Fitting a nanobody to a Corynebacterium antitoxin protein

The surface this nanobody covers is built from two short stretches of helix, the loops beside them and a little neighbouring strand. It is rich in glutamate and aspartate, with leucines, a tryptophan and a proline lying among the charges. It belongs to a type IV toxin-antitoxin system AbiEi family antitoxin domain-containing protein from Corynebacterium belfantii.

The target sequence is: MKSYEATEILSDLASQQWGLFTSAQAKDSGVDLPSLRRLEKRGVFTRVRHGVYASTTTVLSTELELKALWLSLQPNLMAAERISDPSLVADAVVSHTTAAEVWEIGDLWPDGIHFTVNRRRRSRQTDVQFHRADLADSDWVVHPASGLPITTVPRTILDLAQSGHEPDHLL

The starting nanobody, a VHH of 113 residues, is: QVQLVESGGGLVQPGRSLRLSCAASGYGSGFFRRAWYRQAPGKQRELVASINSRGRAKYADSVKGRFTISRDNGKNTVYLQMNSLKPEDTAVYYCNVSYGRYWGQGTQVTVSS

Backbone model:
């Protein structure tokens, strides 16, 4: 496969997912890992998180890294597939202090990226924490600006209070 | 390529002030907190101050009332105004994004008579 053909395929994937794609999604679209690595070395794509890439023209940010981490939790599934199925959404929802940051609520010390998950997960990344819970559909929404599944404001406040945060810092 | 450039450090006498700046490029401004850390010789790096996109700040107890963090999202820059400096504030000061994934080279602050 020529590099311009691989670039076109990967750019199309990225356009559907905030400028992001996983190496698994690339492979499923016919772009093997050696081809992806060559494009990265040439500066066409950059790695945002392990196994997740963006076009070099995409502006890196903590929000983009949050999206990359979320994609990495189900790397074979496109974002639209996951968001359209509540049972797939409940597998990973932005929560706790990260949800507070996305909602721009609370006066909290930054302590990493938090997801609530419906099965046990461990992170090899020191800045990522998982909280195991079975969220009801009413406990989360798709955040209007970020497009990510996130615990509602009331659930976020409840989660933080249960984690020992002071009520004055939650308001 | 993410680049963070701290500036504004120096040698000052106790009781004086310094203003630190951290200009970021290749990393977007957003609703996530920006933060200043410091590391004194022989000590672990510690969080000094953080600020959210609305300008709400949180401070370590050791600097509360003396330091003020601010941000200019249009310039992608975070500031630390350090007043009433003490010898205990002597450290390399770092700004960071992404919860410690990207760091600047730091700027030295030395408070000594």
């Amino acid at each position: 496969m020529k590099s311009y053909e691989a670039t076109e395929i990967l750019s199309d994937l990225a356009s559907q997912q905030w400028g992001l794609f996983t190496s698994a999604q690339a492979k499923d679209s016919g772009v093997d890992l050696p081809s992806l690595r060559r494009l990265e070395k040439r500066g066409v794509f950059t790695r945002v998180r392990h196994g997740v890439y963006a076009s070099t023209t995409t502006v890196l940010s903590t929000e983009l890294e949050l999206k990359a981490l979320w994609l990495s939790l189900q790397p074979n599934l496109m974002a639209a597939e996951r968001i359209s199925d509540p049972s797939l959404v409940a597998d990973a929802v932005v929560s706790h202090t990260t949800a507070a940051e996305v909602w721009e609520i609370g006066d909290l010390w930054p302590d990493g990226i938090h997801f609530t998950v419906n099965r046990r997960r461990r992170s090899r990344q020191t800045d990522v924490q998982f909280h195991r819970a079975d969220l009801a559909d009413s406990d989360w929404v798709v955040h209007p600006a970020s497009g990510l599944p996130i615990t509602t404001v009331p659930r976020t406040i409840l989660d933080l209070a249960q984690s020992g945060h002071e009520p004055d810092h939650l308001l | 390529q993410v680049q963070l450039v701290e500036s504004g450090g120096g040698l000052v006498q106790p009781g004086r002030s310094l203003r630190l700046s951290c200009a970021a490029s290749g990393y977007g401004s957003g609703f996530f907190r920006r933060a200043w850390y410091r590391q004194a010789p022989g000590k672990q790096r510690e969080l000094v101050a953080s600020i959210n996109s609305r300008g709400r700040a949180k401070y370590a107890d050791s600097v509360k009332g003396r330091f003020t963090i601010s941000r200019d999202n249009g310039k992608n820059t975070v500031y630390l105004q350090m007043n009433s400096l003490k010898p205990e504030d002597t450290a390399v000061y770092y700004c960071n994004v992404s919860y410690g994934r990207y760091w600047g080279q730091g700027t030295q602050v030395t408070v000594s008579s």

Residues are numbered sequentially along each chain, not by an antibody scheme, and every substitution is in the binder. The structures and binding effects here are computed, so treat them as plausible guesses rather than measurements. Each trial is compared with the working design, the best one so far.

Trial 1 makes G26A+F31L in CDR1, the first binding loop, and the result is expected to be a much weaker binder. The binder's G26 only grazes target L60, while its F31 rests against target E63, V102 and E104. The variant has no reliable placement on the target. Leucine may cover less surface than the ring, but either substitution could be responsible.

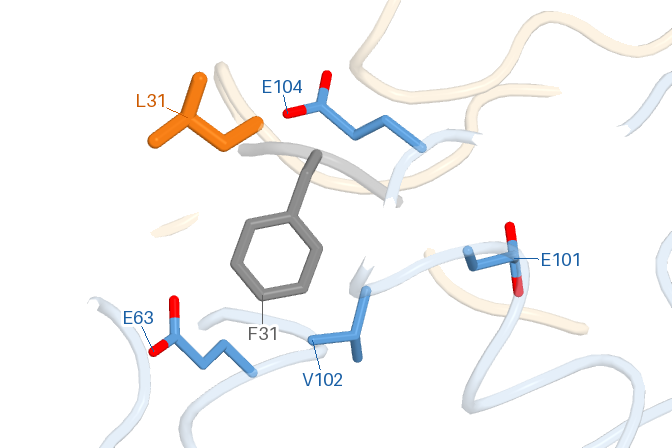
F31L laid onto the earlier pose near target E63, V102 and E104, with the old side chain gray, the new one orange and target residues blue. The close-ups each come from a single predicted structure, whose polar contacts are dashed; the text follows the consensus of the predictions, so the two can differ.

Trial 2, S98K+R101T in CDR3, is also expected to give a much weaker binder. Target E65 normally takes a hydrogen bond from binder S98 and a salt bridge from binder R101, which also bonds to the backbone of target V48. No dependable pose emerges, so the new lysine presumably cannot stand in for the lost arginine.

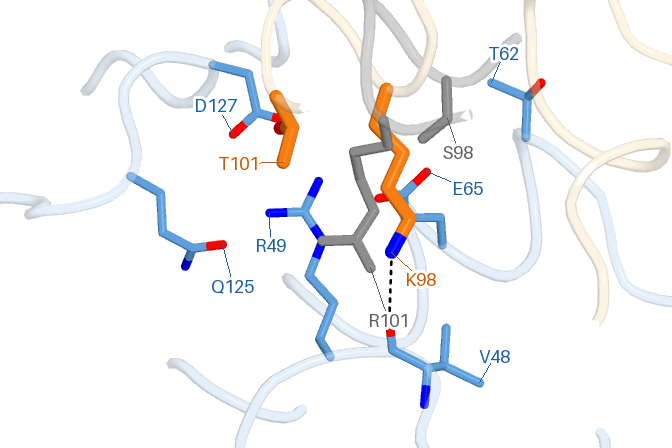
S98K+R101T with target V48, R49, E65 and D127.

Trial 3 tries G26L alone, and a weaker binder is expected. Glycine's slight touch on target L60 hardly explains this, and the variant's placement is uncertain. The loop may need glycine's small size or backbone freedom here, which would fit trial 1 too.

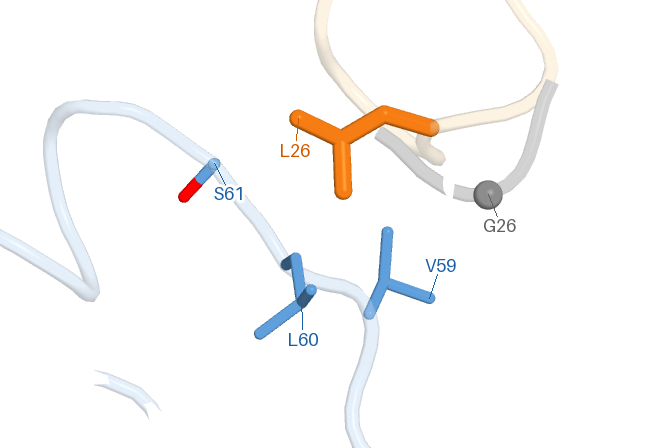
G26L laid onto the earlier pose beside target V59, L60 and S61.

With G28N, trial 4 is expected to produce a stronger binder. Binder position 28 keeps its backbone-to-backbone hydrogen bond with target L60 and adds one with target T62, while binder Y27 settles against target E65. Since the new bond uses the main chain, asparagine may act by shaping the loop. G28N enters the working design.

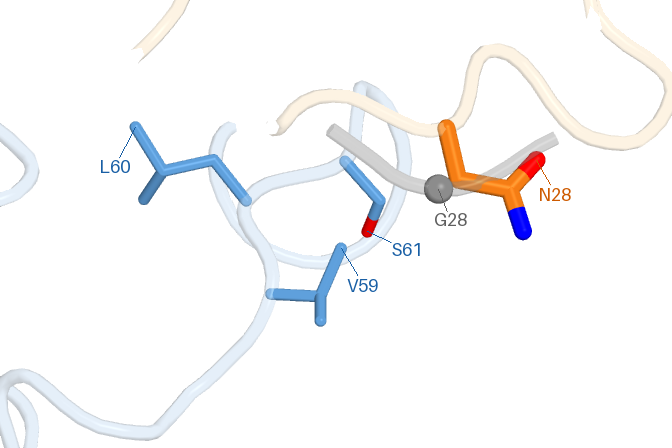
G28N beside target V59, L60 and S61.

Trial 5 combines R33P+N52R, and this too is expected to be a stronger binder. In CDR1, R33 had formed a salt bridge with target E101 and hydrogen bonds to the backbone of target I105, G106 and L108. Proline gives these up and lies against target E101 and P110. In CDR2, where N52 hardly reached the target, R52 now bonds to the backbone of target I105 and G106. The new arginine seems to inherit part of the old one's job, for which a long hydrogen bond donor is well suited. Both substitutions are kept, and their effects cannot be separated.

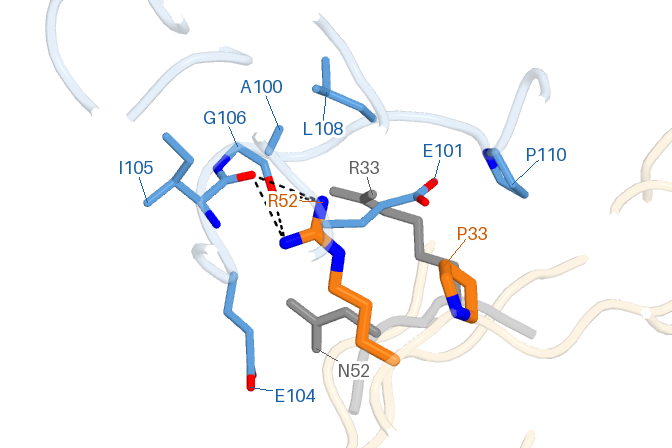
R33P+N52R among target E101, I105, G106, L108 and P110.

Trial 6 introduces Y99N in CDR3 and is expected to yield a much weaker binder. The tyrosine hydrogen bonds to target E101 and lies against target P110, G112 and I113. The variant cannot be placed reliably, perhaps because asparagine is too short to do both jobs.

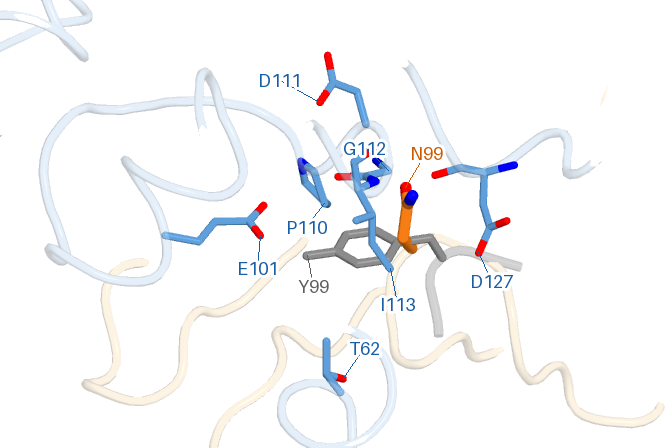
Y99N laid onto the earlier pose near target E101, P110, G112 and I113.

For trial 7, F32M+P33R, the expectation is a much weaker binder. The binder's F32 had touched target T62, E63, L66, E101 and V102, whereas methionine only brushes T62 and E101. The restored arginine regains its salt bridge to target E101, but binder S50 leaves target P110 and binder K58 loses its bridge to target D107. One reading is that arginine at 33 now unsettles CDR2.

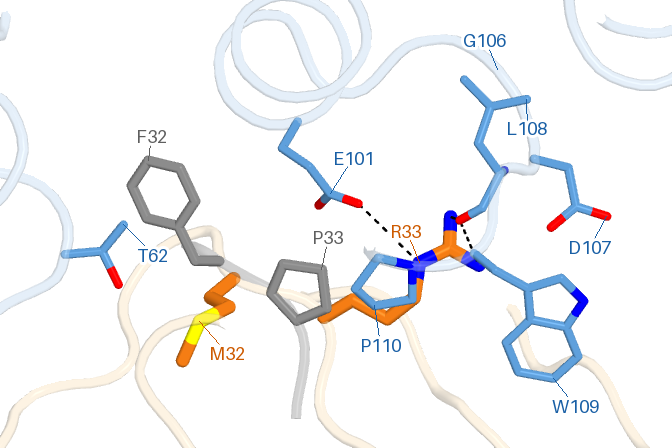
F32M+P33R with target T62, E101, D107, L108 and P110.

Y27N+Y59V, in trial 8, is expected to make a much weaker binder. The binder's Y27 lies along target L60, S61, T62 and E65, hydrogen bonding to the latter two, while its Y59 in CDR2 merely skims target W109. Y27 looks like the greater loss, though the pair gives no trustworthy pose to check.

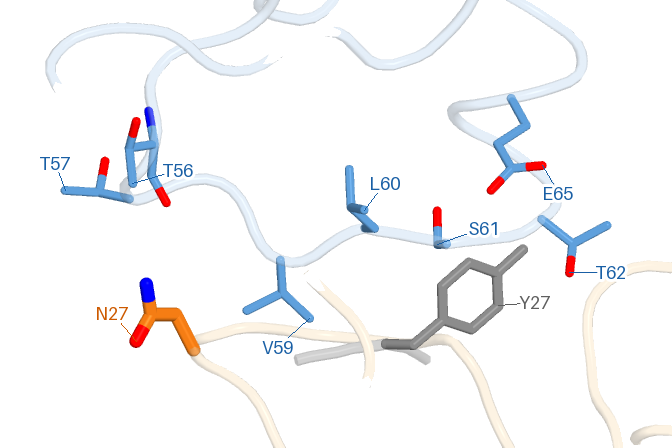
Y27N laid onto the earlier pose near target L60, S61, T62 and E65.

Trial 9 makes F32G+R54N, and the variant is expected to be a stronger binder. Glycine surrenders the ring's broad contact, retaining just a faint touch on target T62. Its neighbours take up the slack: binder F31 now meets target T62 and L66, and the backbone of binder S29 bonds to target T62. Removing the ring may let CDR1 settle differently. In CDR2, N54 replaces a salt bridge to target E104 with a hydrogen bond. The pair is carried forward together.

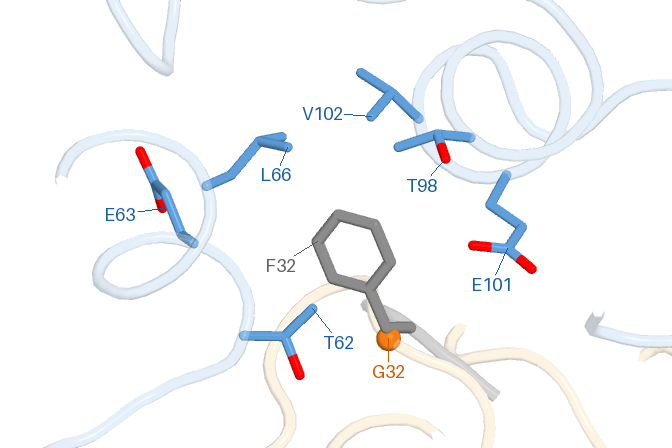
F32G facing target T62, E63, L66, E101 and V102.

Trial 10, N28V+Y59V, is expected to give a much weaker binder. The binder's V28 loses the backbone bonds to target L60 and T62, the pose shifts, and binder Y27 no longer hydrogen bonds to target T62. Binder position 59 still only skims target W109. Branched valine may suit the bend of CDR1 poorly, although the other substitution could contribute.

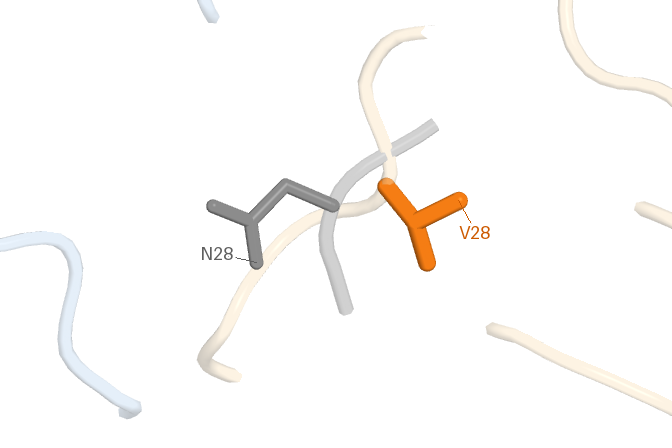
N28V with the old binder laid onto the new pose and no target residue near enough to draw.

Trial 11 places S50D in CDR2, and a much weaker binder is expected. Like serine, aspartate sits against target W109 and P110, but it brings a negative charge close to target E101. Repulsion is a likely cause, perhaps along with the cost of shielding a charge from water.

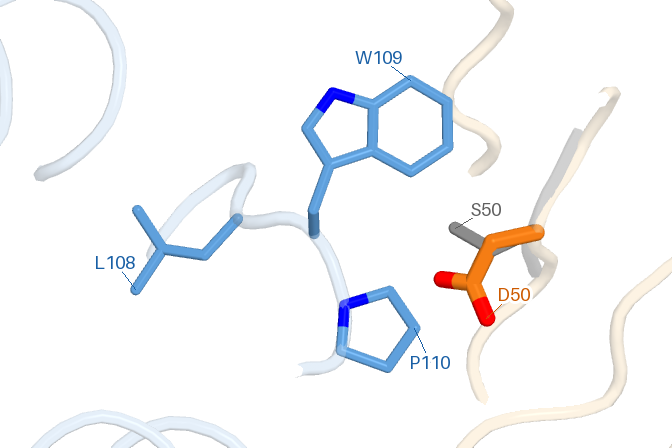
S50D against target L108, W109 and P110.

With G26V+Y99F, trial 12 is expected to be a much weaker binder. Valine, like glycine, scarcely reaches target L60. Phenylalanine stays against target G112 and I113 but leaves P110, and has no hydroxyl to bond with target E101. Binder Y27 also loses its hold on target E65. Both substitutions may carry a cost.

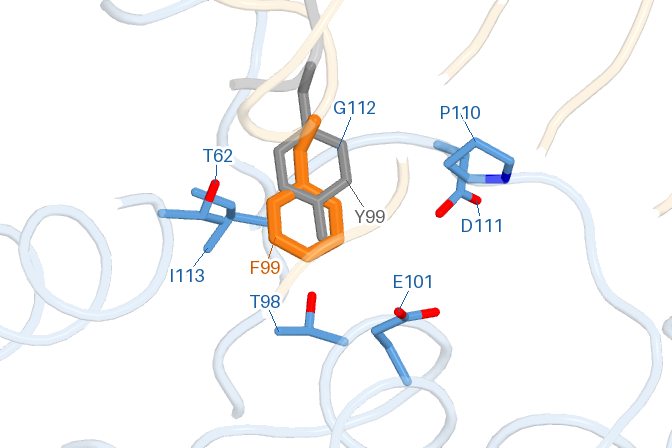
Y99F with target T62, E101, P110, G112 and I113.

Trial 13 tests G32S+P33R, again expected to make a much weaker binder. Serine adds a hydrogen bond to target T62 and arginine a salt bridge to target E101, yet binder S29 loses its bond to T62 and binder S50 leaves target P110. That last loss echoes trial 7, which points to the shared P33R without isolating it. New bonds can come at the price of existing ones.

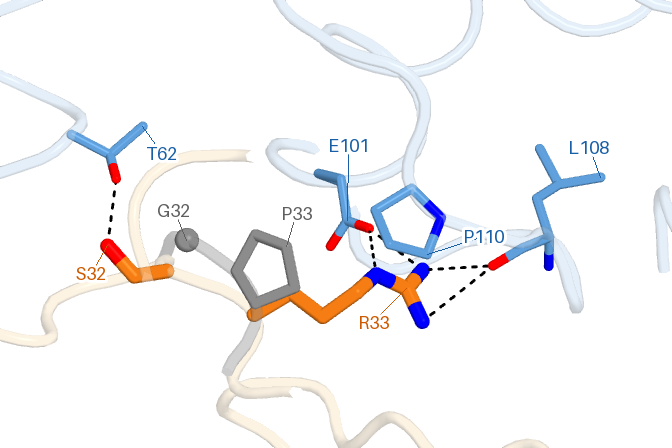
G32S+P33R near target T62, E101, L108 and P110.

In trial 14, N28G+N54R restores two starting residues and is expected to be about as strong a binder as the working design. Glycine drops the backbone bond to target T62, while arginine recovers the salt bridge to target E104. The effects may cancel, or both may be small in this setting. The working design stays as it is.

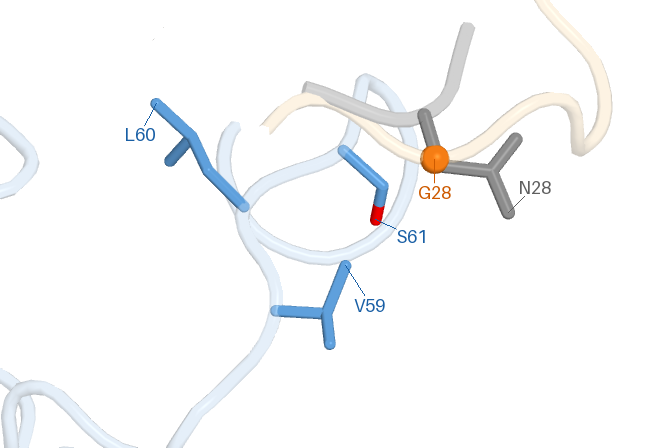
N28G beside target V59, L60 and S61.

A weaker binder is expected from trial 15, Y59F+Y99F. Binder position 59 remains at the edge of target W109. At binder position 99, the ring keeps target G112 and I113 and gains T62, but parts from E101 and P110. As in trial 12, the missing hydroxyl is a plausible cause, though Y99F is not tested alone in either.

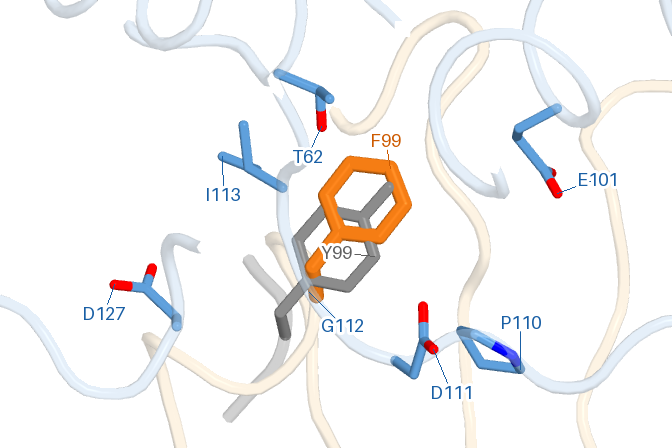
Y99F among target T62, E101, G112, I113 and D127.

Trial 16 makes N54D, which is expected to give a weaker binder. The side chain keeps nearly the same shape and still touches target E104, but an amide that donated a hydrogen bond becomes an acid facing another acid. The like charges probably account for the loss.

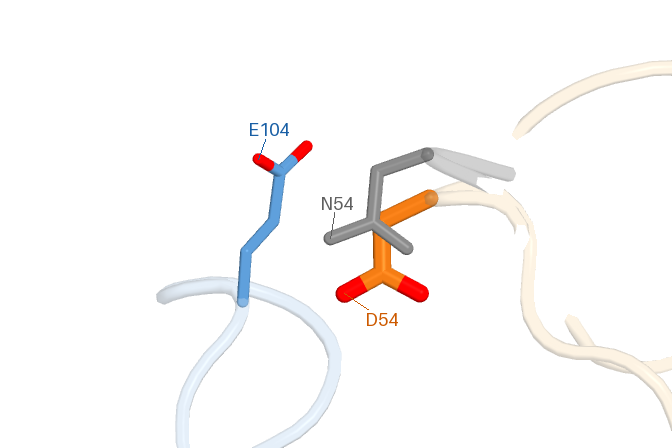
N54D next to target E104.

Trial 17 puts K58H into CDR2, and the expected result is a much weaker binder. Lysine runs along target D107, L108 and W109 and forms a salt bridge with D107. Histidine, shorter and mostly uncharged, keeps only the contact with W109.

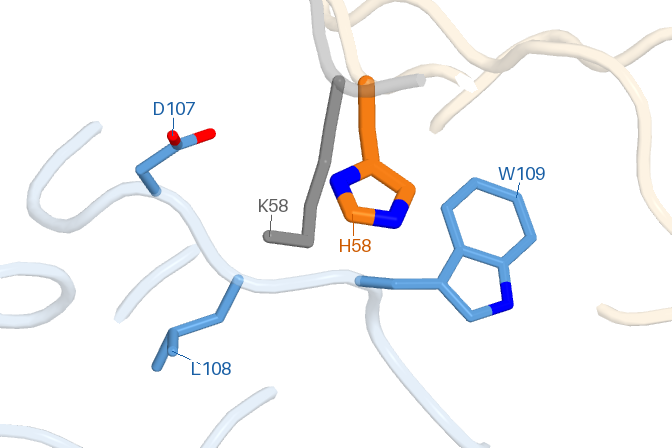
K58H with target D107, L108 and W109.

K58F, in trial 18, is likewise expected to be a much weaker binder. Phenylalanine cannot replace the salt bridge to target D107, and no convincing pose is found. Together with histidine, it suggests that reach and positive charge matter more here than a ring beside the target's tryptophan.

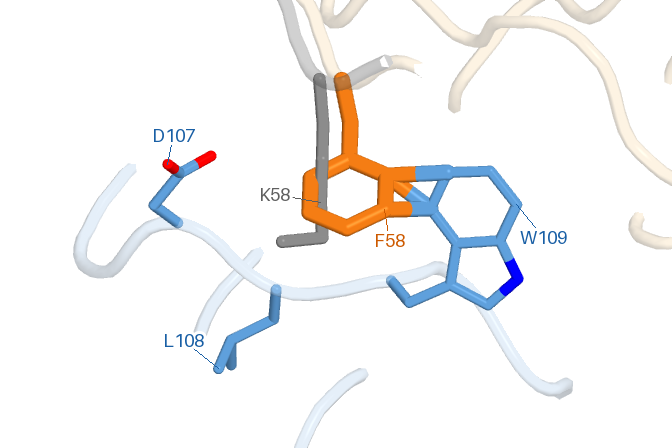
K58F with target D107, L108 and W109.

The best design overall is the one from trial 9, carrying G28N+F32G+R33P+N52R+R54N. It is expected to be a much stronger binder than the start, and its interface is predicted with confidence.

Its sequence is: QVQLVESGGGLVQPGRSLRLSCAASGYNSGFGPRAWYRQAPGKQRELVASIRSNGRAKYADSVKGRFTISRDNGKNTVYLQMNSLKPEDTAVYYCNVSYGRYWGQGTQVTVSS

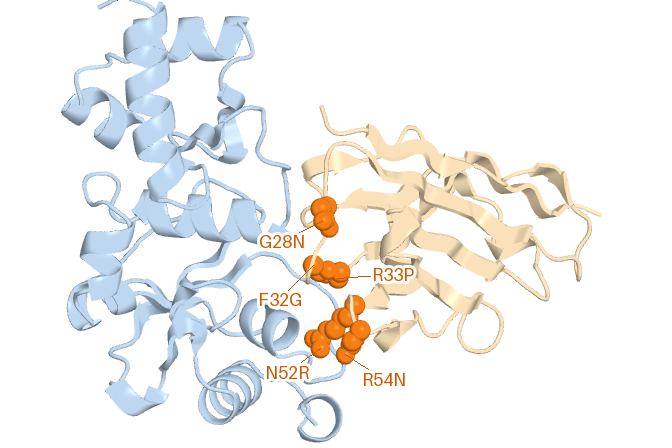
The whole final complex, with the target pale blue, the binder pale orange and side chains that differ from the start as orange spheres.

Against target L60 to L66, the predictions favor a closely fitted CDR1, with aromatic Y27 and F31 supplying surface and the backbone of N28 and S29 supplying hydrogen bonds. They favor glycine at binder position 26 and, in the combinations tried, glycine at 32 and proline at 33. Variants with valine at 28, or with arginine back at 33 alongside R52, fare poorly.

Along the target's acidic stretch from E101 to P110, they favor hydrogen bond donors and positive charge in CDR2: arginine at 52 for the target backbone, asparagine or possibly arginine at 54 for target E104, and lysine at 58 for target D107, with a small neutral serine at 50. Aspartate at binder position 50 or 54, and rings at 58, are best avoided. In CDR3, the predictions favor keeping S98 and R101 together facing target E65, and a tyrosine at 99, whose ring covers target P110, G112 and I113 while its hydroxyl reaches target E101.